# Fitting a minibinder to the helices and strand of a Mor family protein

The target is a Mor transcription activator family protein from Helicobacter, possibly a single domain of it: MNNEDLFAYFYAKIKESTDIKDILKEFGGGLIYIPSYKSTKRDEDIREDYKNLLSQKKNRREIMLLLSNKYNLSQQRLYAITEDVRNPSLFGGENG

The starting design is a 77-residue minibinder: SEDERAMATAHRDLIAVHAAAFNGELTLDEKAAIYRDSLSTLIRLNPDAEGWEATVTPIRGDKPEDDVIILEFRRKQ

Predicted starting complex, target first:
Amino acid sequence: MNNEDLFAYFYAKIKESTDIKDILKEFGGGLIYIPSYKSTKRDEDIREDYKNLLSQKKNRREIMLLLSNKYNLSQQRLYAITEDVRNPSLFGGENG
Amino acid sequence: SEDERAMATAHRDLIAVHAAAFNGELTLDEKAAIYRDSLSTLIRLNPDAEGWEATVTPIRGDKPEDDVIILEFRRKQ
């Protein structure tokens, strides 16, 4: 389970349960990373923009330059953010 | 009871801090303080939580969108 999934699960558990004992037993011994809202929304917008630009027949290099300028992020960071959209078959049936 | 109200308030604050963070109305330190205060109240007032502690660590990023808070729940032994 990645950090984003773990945080979503933690938050859902907090909302459905008022008994902290349940939270301690479920999440004890691990770390929960609480992300900034802005980075989560930004990454969703980036993935959407990638798909739209790809539908316009732009190549990957051109897309990454456009996204780098729009979001002020390195191409290395953009590759990480868009990995699931670029290579969806790499994640089918596999888990950690 | 007074303990039940304090726990309800702490639980509400724990839910609300997430929503405020989505709006960007809280600083990193304010957000961490709310998590710390809410979790310590919930743990202190629940007898079944004896022996547990919560650690809340704010990590400032290069930009505000890179800020994170790390929660850790540990038994004291």
């Amino acid at each position: 389970m990645n950090n984003e999934d773990l945080f979503a699960y933690f938050y859902a558990k907090i909302k459905e349960s008022t008994d902290i004992k349940d939270i301690l037993k479920e999440f004890g011994g691990g770390l929960i990373y609480i992300p900034s809202y802005k980075s989560t929304k930004r990454d969703e917008d980036i993935r959407e923009d990638y798909k739209n630009l790809l539908s316009q027949k732009k190549n990957r290099r051109e897309i990454m330059l456009l996204l780098s300028n729009k979001y002020n992020l390195s191409q290395q960071r953009l590759y990480a953010i868009t990995e699931d959209v670029r290579n969806p078959s790499l994640f089918g049936g596999e888990n950690g | 009871s007074e303990d039940e109200r304090a726990m309800a308030t702490a639980h509400r604050d724990l839910i609300a801090v997430h929503a405020a963070a989505f709006n960007g109305e809280l600083t990193l330190d304010e957000k961490a303080a709310i998590y710390r205060d809410s979790l310590s109240t919930l743990i202190r007032l629940n007898p079944d939580a004896e022996g547990w502690e919560a650690t809340v660590t704010p990590i400032r990023g290069d930009k505000p969108e890179d800020d994170v808070i790390i929660l850790e729940f540990r038994r004291k032994q």

The site has two parts. On the helical side, target Phe7, Tyr11, Ile14 and Lys15 face the binder's helix 1, while target Ile20 and Leu24 meet its helix 2. Alongside runs a short target strand, Ile32 to Ile34, which pairs with the binder's strand 2 through backbone hydrogen bonds.

Every interface here is a computer model, and every effect on binding is predicted from it, not measured. Each variant adds several mutations to the reference, the best binder so far, which at first is the starting design.

## Helix 1 and its neighbors

What does H11W/D62P/D67N do?

Prediction: The combination is neutral, and the reference stays. Binder His11 hydrogen-bonds to the backbone of target Ile14 and Ser17. Trp11 gives up those bonds and lies across target Ile14 and the stretch from Ser17 to Ile20, perhaps an even trade. The two loop mutations leave their contacts unchanged.

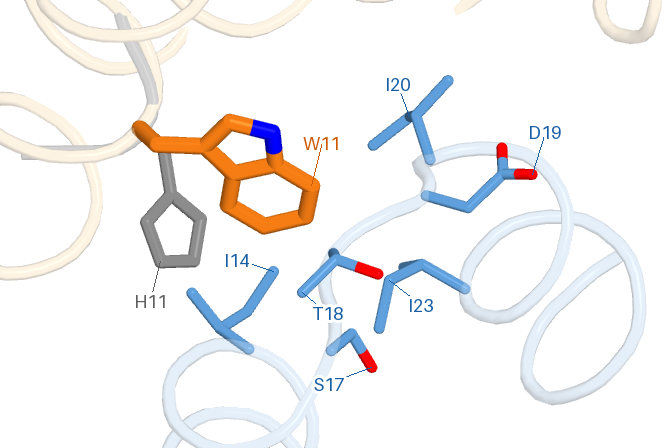
H11W near target Ile14 and Ser17 to Ile20, with the old binder laid onto the new pose, the old side chain gray, the new one orange and target residues blue. The close-ups each come from a single predicted structure, whose polar contacts are dashed; the text goes by what most predictions agree on, which may be fewer bonds.

How does H11L/I15L/N46H compare?

Prediction: Computed binding goes down. Binder His46 keeps the hydrogen bond to target Asp19, and Leu15 reaches target Ile14 as well as Lys15. Leu11, however, has no polar group to bond with the target backbone and touches only target Thr18, a possible source of the loss.

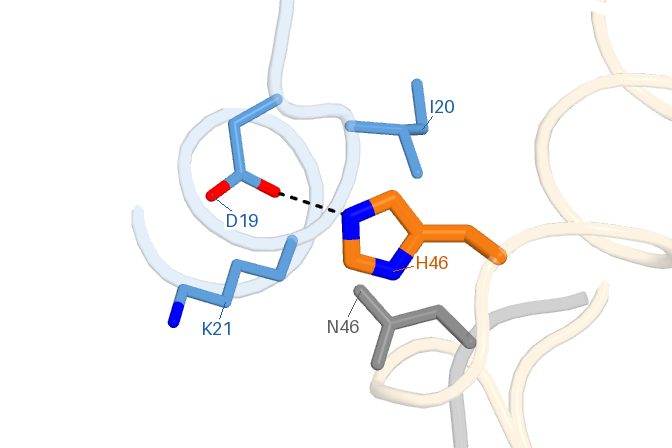
N46H beside target Asp19, Ile20 and Lys21.

What happens with Y35T/A49G/I69V?

Prediction: This is a poorer predicted binder. Binder Val69 preserves strand pairing with target Ile34, but the short Thr35 hardly reaches that residue, which Tyr35 rests against. Less cover for this hydrophobic side chain may be the cost, although binder Asn46 also loses its hydrogen bond to target Asp19.

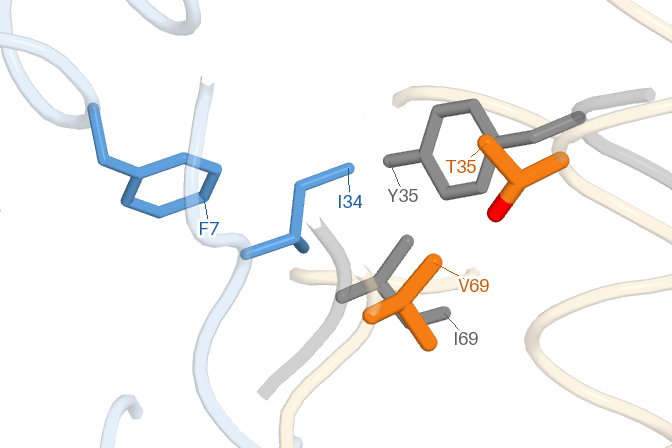
I69V and Y35T with target Phe7 and Ile34.

Where does H11N/H18A/D67I/L71V land?

Prediction: Computed binding is about level. Binder Asn11 loses histidine's hydrogen bonds, and Val71 keeps its strand pairing but lets go of target Phe10 and Ile34. Possibly in compensation, binder Ile67 forms a backbone hydrogen bond with target Ser36 and leans on Tyr37. The small Ala18 still meets target Phe7 and Tyr11.

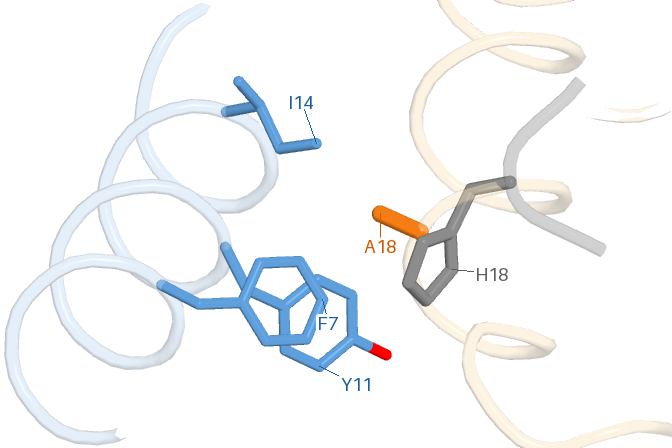
H18A facing target Phe7, Tyr11 and Ile14.

## The end of helix 1 and the loops

How does A21M/F22I/W52F/E72W fare?

Prediction: The calculation disfavors it. Binder Met21 and Ile22 find no lasting partner, and Trp72 touches only target Leu31, as glutamate does. Binder Phe52 keeps target Leu24 but misses Gly28, which the larger tryptophan ring reaches, so the variant seems to give up contact for nothing in return.

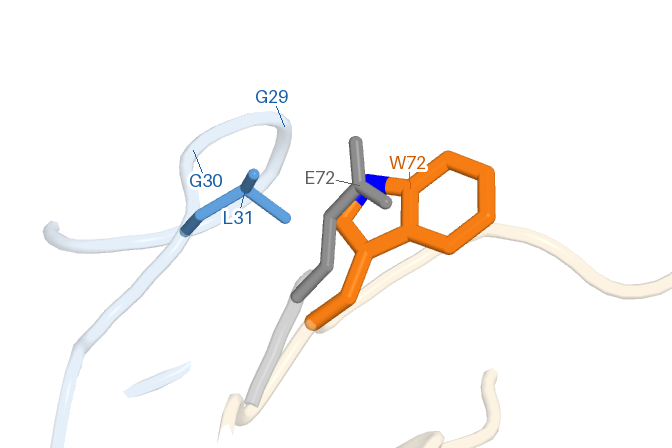
E72W next to target Gly29, Gly30 and Leu31.

And H11W/L14F/F22L?

Prediction: Predicted binding is essentially unchanged, so the starting design remains the reference. Binder Trp11 again trades hydrogen bonds for broad contact, Phe14 adds target Phe10 to its contact with Ile14, and Leu22 just grazes target Tyr37. The added contacts bring no clear advantage.

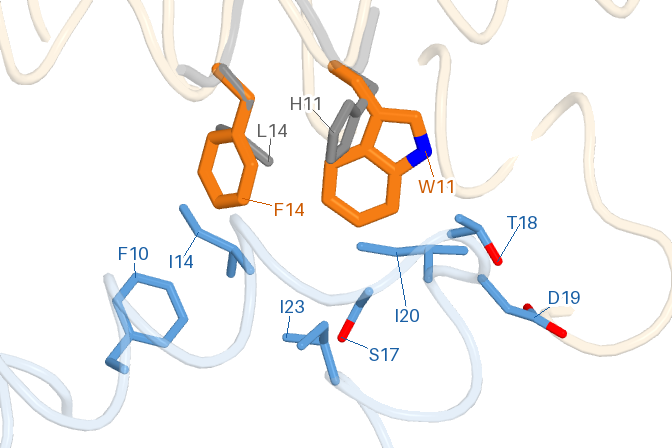
H11W and L14F among target Phe10, Ile14 and Ser17 to Ile20.

What comes of F22M/L26G/D67N?

Prediction: Predicted binding is stronger, and this variant becomes the reference. Binder Phe22 has no stable target contact, whereas the flexible Met22 settles against target Phe7 and Tyr11; methionine generally fits well against aromatic rings. Nearby, binder His18 gains a hydrogen bond to the backbone of target Phe7, and binder Ala21 also meets that residue. Asn67 makes a backbone hydrogen bond to target Ser36, while Gly26 stays off the interface. Met22 is a plausible contributor, but its effect is not isolated.

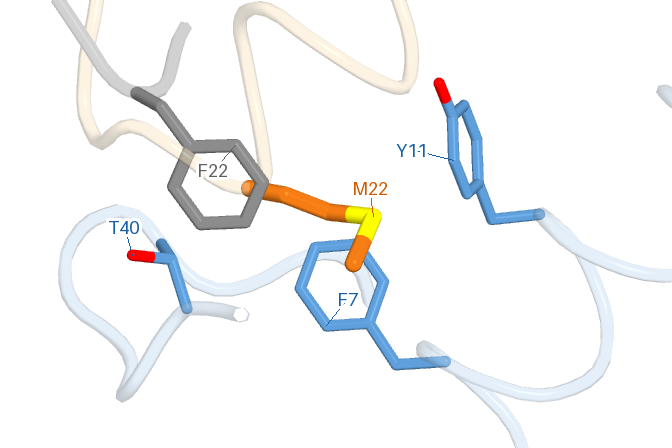
F22M with target Phe7, Tyr11 and Thr40, the old binder overlaid on the new pose.

What is the effect of H18V/N23Y/N67L?

Prediction: Computed binding drops sharply. Binder Val18 loses histidine's hydrogen bond to target Phe7 and its contact with Phe10, and Leu67 no longer bonds to target Ser36. Binder Ala19 and Ala21 also lose their aromatic partners. Tyr23 reaches out to target Arg42 and Tyr71, apparently without making up the difference.

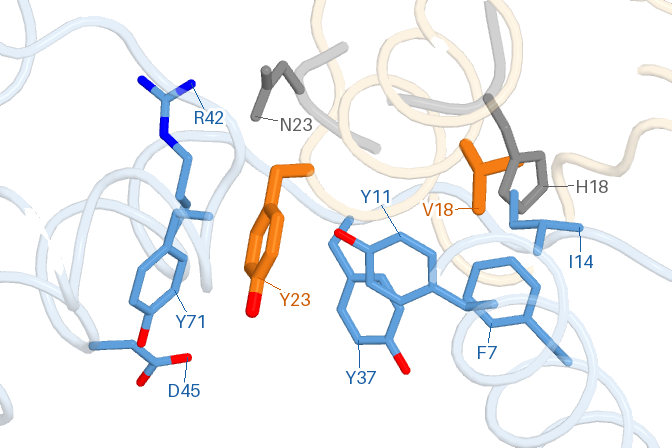
H18V and N23Y with target Phe7, Tyr11, Arg42 and Tyr71.

## Strand 2 and the middle of helix 1

How does the calculation treat N67Y/I69M/L71D?

Prediction: The variant is strongly disfavored. It cannot be placed reliably on the target, so its contacts are unknown. In the reference, binder Leu71 sits among target Phe10, Ile32 and Ile34, and burying a charged aspartate in that oily pocket is a likely problem.

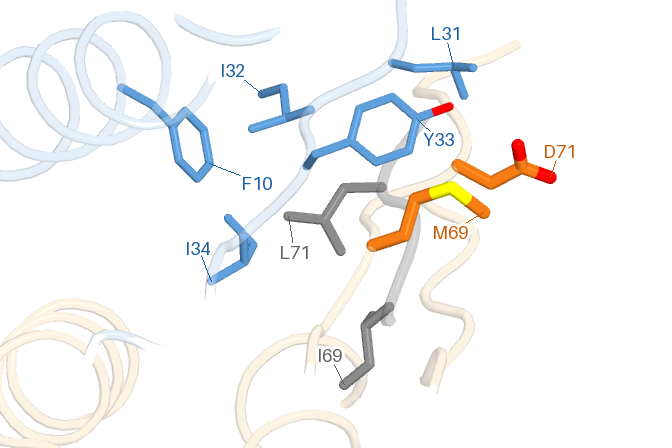
L71D and I69M near target Phe10 and Leu31 to Ile34.

What about L14V/I15F/L42K/E72D?

Prediction: This is a much poorer predicted binder. Binder Val14 and Asp72 keep their partners, Phe15 exchanges target Ile14 for Tyr11, and Lys42 adds a hydrogen bond to the backbone of target Thr18. The damage may be indirect: binder His11 loses its hydrogen bonds and His18 parts from target Ile14, suggesting that helix 1 sits less well.

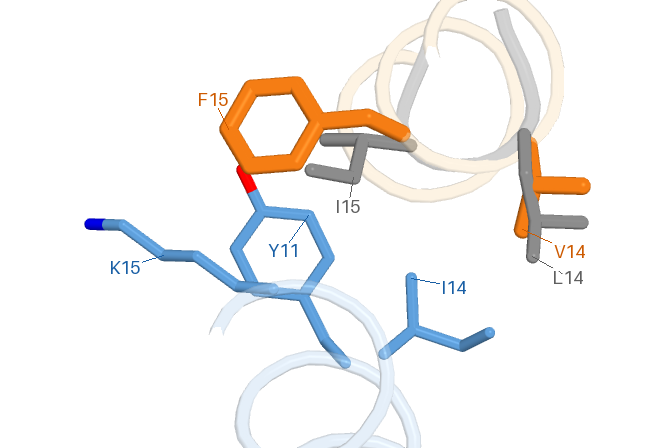
I15F and L14V against target Tyr11, Ile14 and Lys15.

What follows from H11N/L14Q/E65L?

Prediction: Predicted binding is far weaker. Binder His11 and Leu14 both engage target Ile14, but neither Asn11 nor Gln14 holds on to the target. The binder shifts, and its His18 comes away from target Phe7, while Leu65 only brushes the surface. Since H11N appears earlier in a neutral variant, suspicion falls more on the polar Gln14.

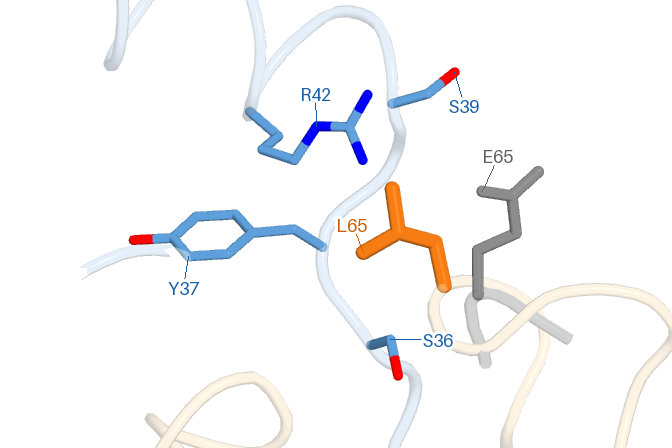
E65L near target Ser36, Tyr37, Ser39 and Arg42, the old binder superimposed on the new pose.

How does M22Q/N46M/E72L/F73N turn out?

Prediction: It is predicted to be highly deleterious. No dependable pose emerges, so only the old contacts offer clues. Binder Phe73 nestles among target Phe10, Leu24 and Phe27, and Met22 lies against target Phe7 and Tyr11. Polar amides are probably a poor match for either hydrophobic patch.

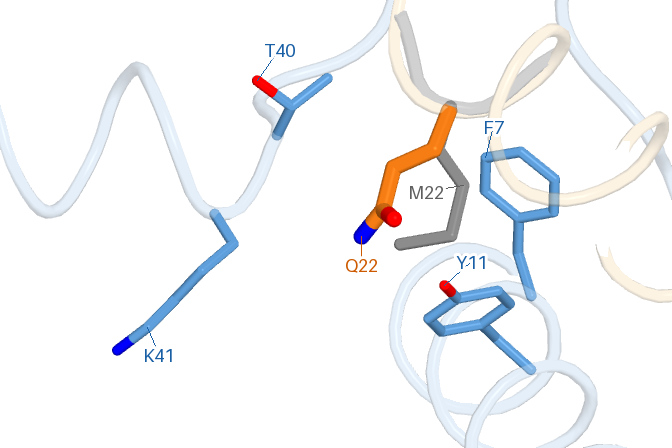
M22Q by target Phe7 and Tyr11, the variant laid onto the reference pose.

Where does I15Y/A19F/Y35L/I69W stand?

Prediction: Computed binding falls steeply. Again the model settles on no trustworthy arrangement. Large aromatics replace smaller binder residues that already touch target Ile14, Tyr11 and Ile34, so crowding is a reasonable guess, with the removal of binder Tyr35 another.

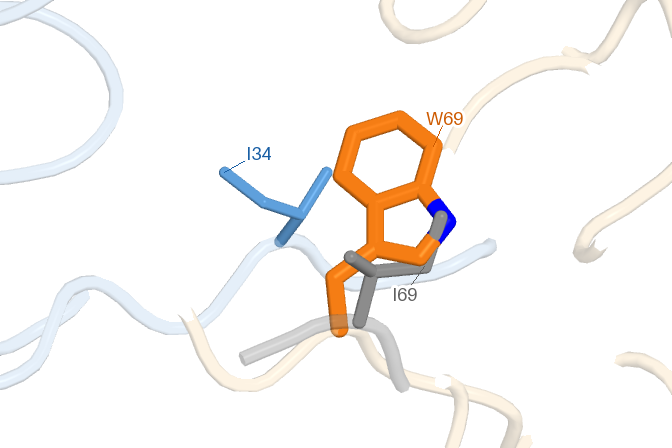
I69W beside target Ile34, the variant placed on the reference pose.

What does A19V/E65V/I69A bring?

Prediction: It is predicted to be neutral and is not carried forward. Binder Val19 keeps target Tyr11, and Val65 picks up target Arg42. Ala69 retains both its contact and its backbone hydrogen bond with target Ile34, which suggests that strand pairing here does not need a large side chain.

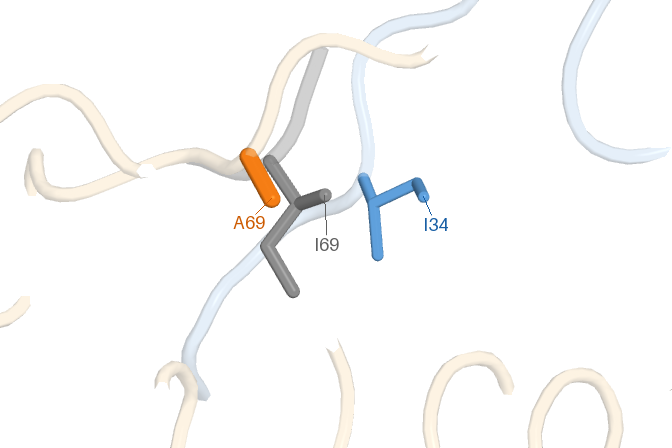
I69A at target Ile34, the old binder laid onto the new pose.

How does L14Q/E65K/I70V compare?

Prediction: The calculation heavily disfavors it. Binder Val70 still meets target Leu31 and Tyr33, and Lys65 makes only glancing contact. Gln14 again loses target Ile14, the pose moves, and binder His18 loses much of its hold. Seeing this in both L14Q variants strengthens the inference that position 14 needs a hydrophobic residue.

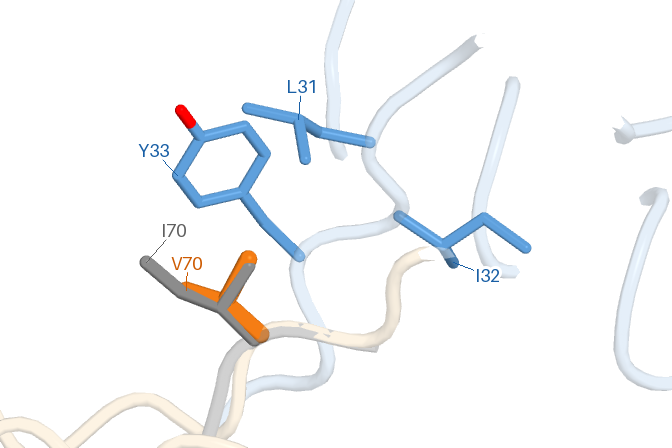
I70V with target Leu31, Ile32 and Tyr33, the old binder overlaid on the new pose.

## Helix 1 and the rim of the site

What happens with L14F/A19Q/P64E?

Prediction: Predicted binding is much weaker. Binder Phe14 touches target Phe10 and Ile14, as it does in an earlier neutral variant. Gln19 largely loses alanine's contact with target Tyr11, and binder Leu71 no longer rests on target Ile32. Removing Pro64 might also loosen its loop, but the contacts do not clearly explain so large a drop.

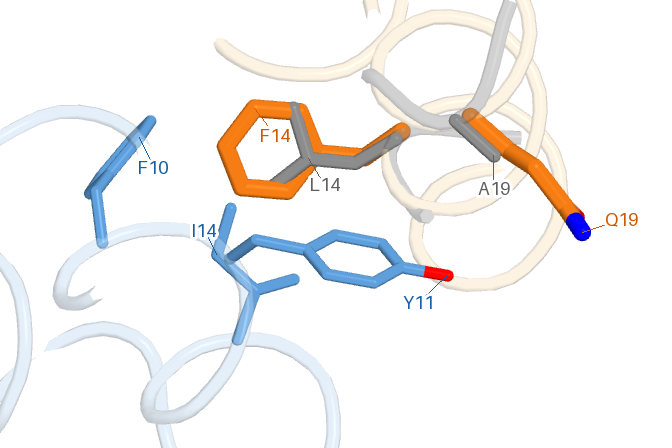
L14F and A19Q opposite target Phe10, Tyr11 and Ile14.

What is the result of H11W/I15T/W52Y?

Prediction: Computed binding goes down. Binder Trp11 makes its familiar exchange of hydrogen bonds for surface contact. The smaller, more polar Thr15 only skims target Ile14 and Lys15, and Tyr52 loses target Gly28, as phenylalanine does. These last two mutations seem the likelier causes.

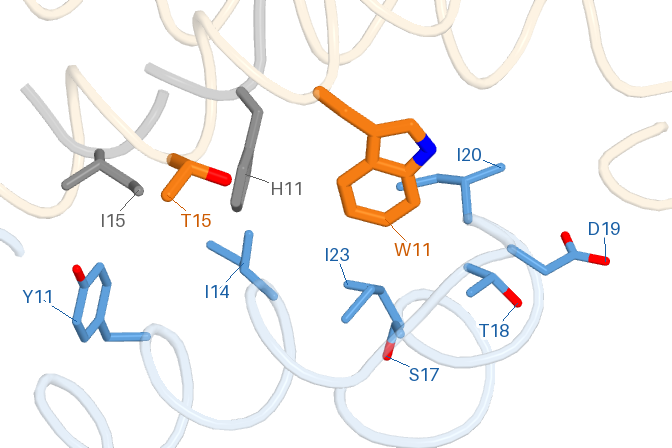
H11W and I15T near target Tyr11, Ile14 and Ser17 to Ile20.

How does M7E/H11W/H18S/E72D fare?

Prediction: This is a better predicted binder, and it becomes the reference. Binder Trp11 spreads over target Ile14 and Ser17 to Ile20. Ser18 gives up histidine's hydrogen bond but stays against target Phe7 and Tyr11. Asp72 keeps target Leu31, Glu7 has no lasting contact, and binder Phe73 takes over from Leu71 in resting on target Ile32. A large residue at 11 may work best with a small one at 18, though the contacts single out no cause.

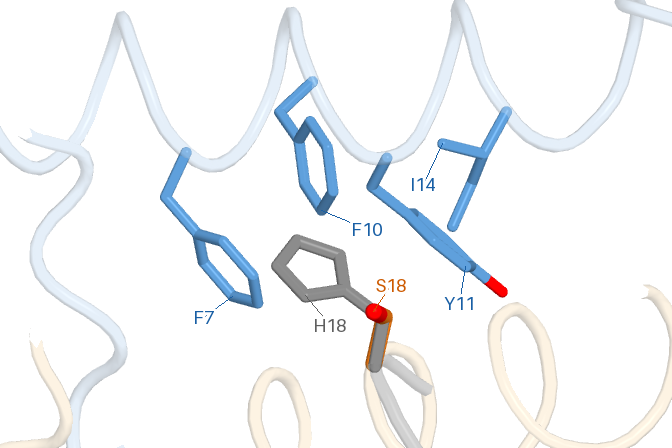
H18S with target Phe7, Phe10, Tyr11 and Ile14, the old binder superimposed on the new pose.

What does Y35L/D48I/A49S/N67D do?

Prediction: It is predicted to be strongly deleterious. Binder Leu35 scarcely reaches target Ile34, echoing Thr35, and Trp52 loses target Lys25. Ile48 removes a negative charge near target Asp19, but that charge may also have attracted target Lys21. Binder Ser49 remains marginal, and Asp67 still bonds to target Ser36 through its backbone. The missing Tyr35 ring is a recurring suspect, though not an isolated one.

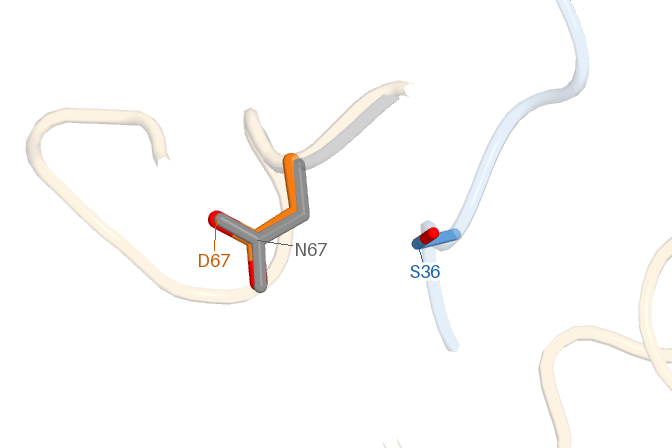
N67D at target Ser36, the old binder laid onto the new pose.

## The whole interface

The best design combines F22M/L26G/D67N with M7E/H11W/H18S/E72D. Its predicted binding is far stronger than that of the starting design, and its interface is modelled with confidence.

Its sequence is: SEDERAEATAWRDLIAVSAAAMNGEGTLDEKAAIYRDSLSTLIRLNPDAEGWEATVTPIRGDKPEDNVIILDFRRKQ

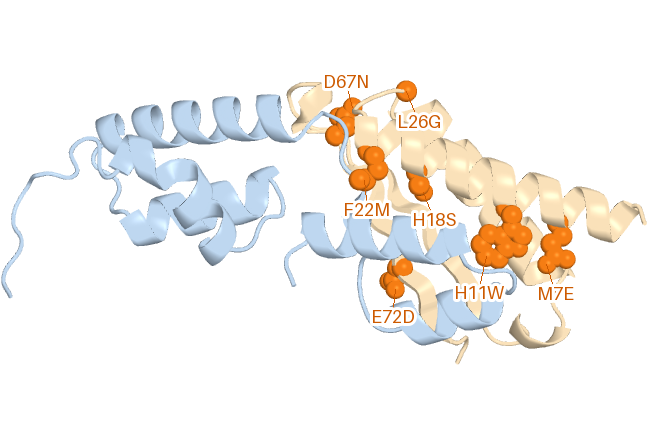
The final complex, with the target pale blue, the binder pale orange and side chains that differ from the start as orange spheres.

What does this target want from a binder? Because the mutations come in groups, preferences at single positions are inferences. Along helix 1, the predictions favor hydrophobic cover for target Ile14, supplied by binder Leu14 and Ile15, and a flexible Met22 against target Phe7 and Tyr11. Position 19 suits a compact alanine or valine. Trp11 with Ser18 belongs to the best combination, although tryptophan brings no clear gain in other company.

Along strand 2, the predictions favor backbone pairing through binder positions 69, 71 and 73, with hydrophobic Leu71 and Phe73 facing target Phe10. Position 69 can be as small as alanine. Around this core, they favor keeping binder Tyr35 over target Ile34, Trp52 across target Leu24 and Gly28, and Asn67 bonded to target Ser36.

The changes to avoid are those found in the poorest predicted binders: polar or charged side chains at binder positions 14, 22, 71 and 73, bulky aromatics at 15, 19 and 69, and loss of the ring at 35.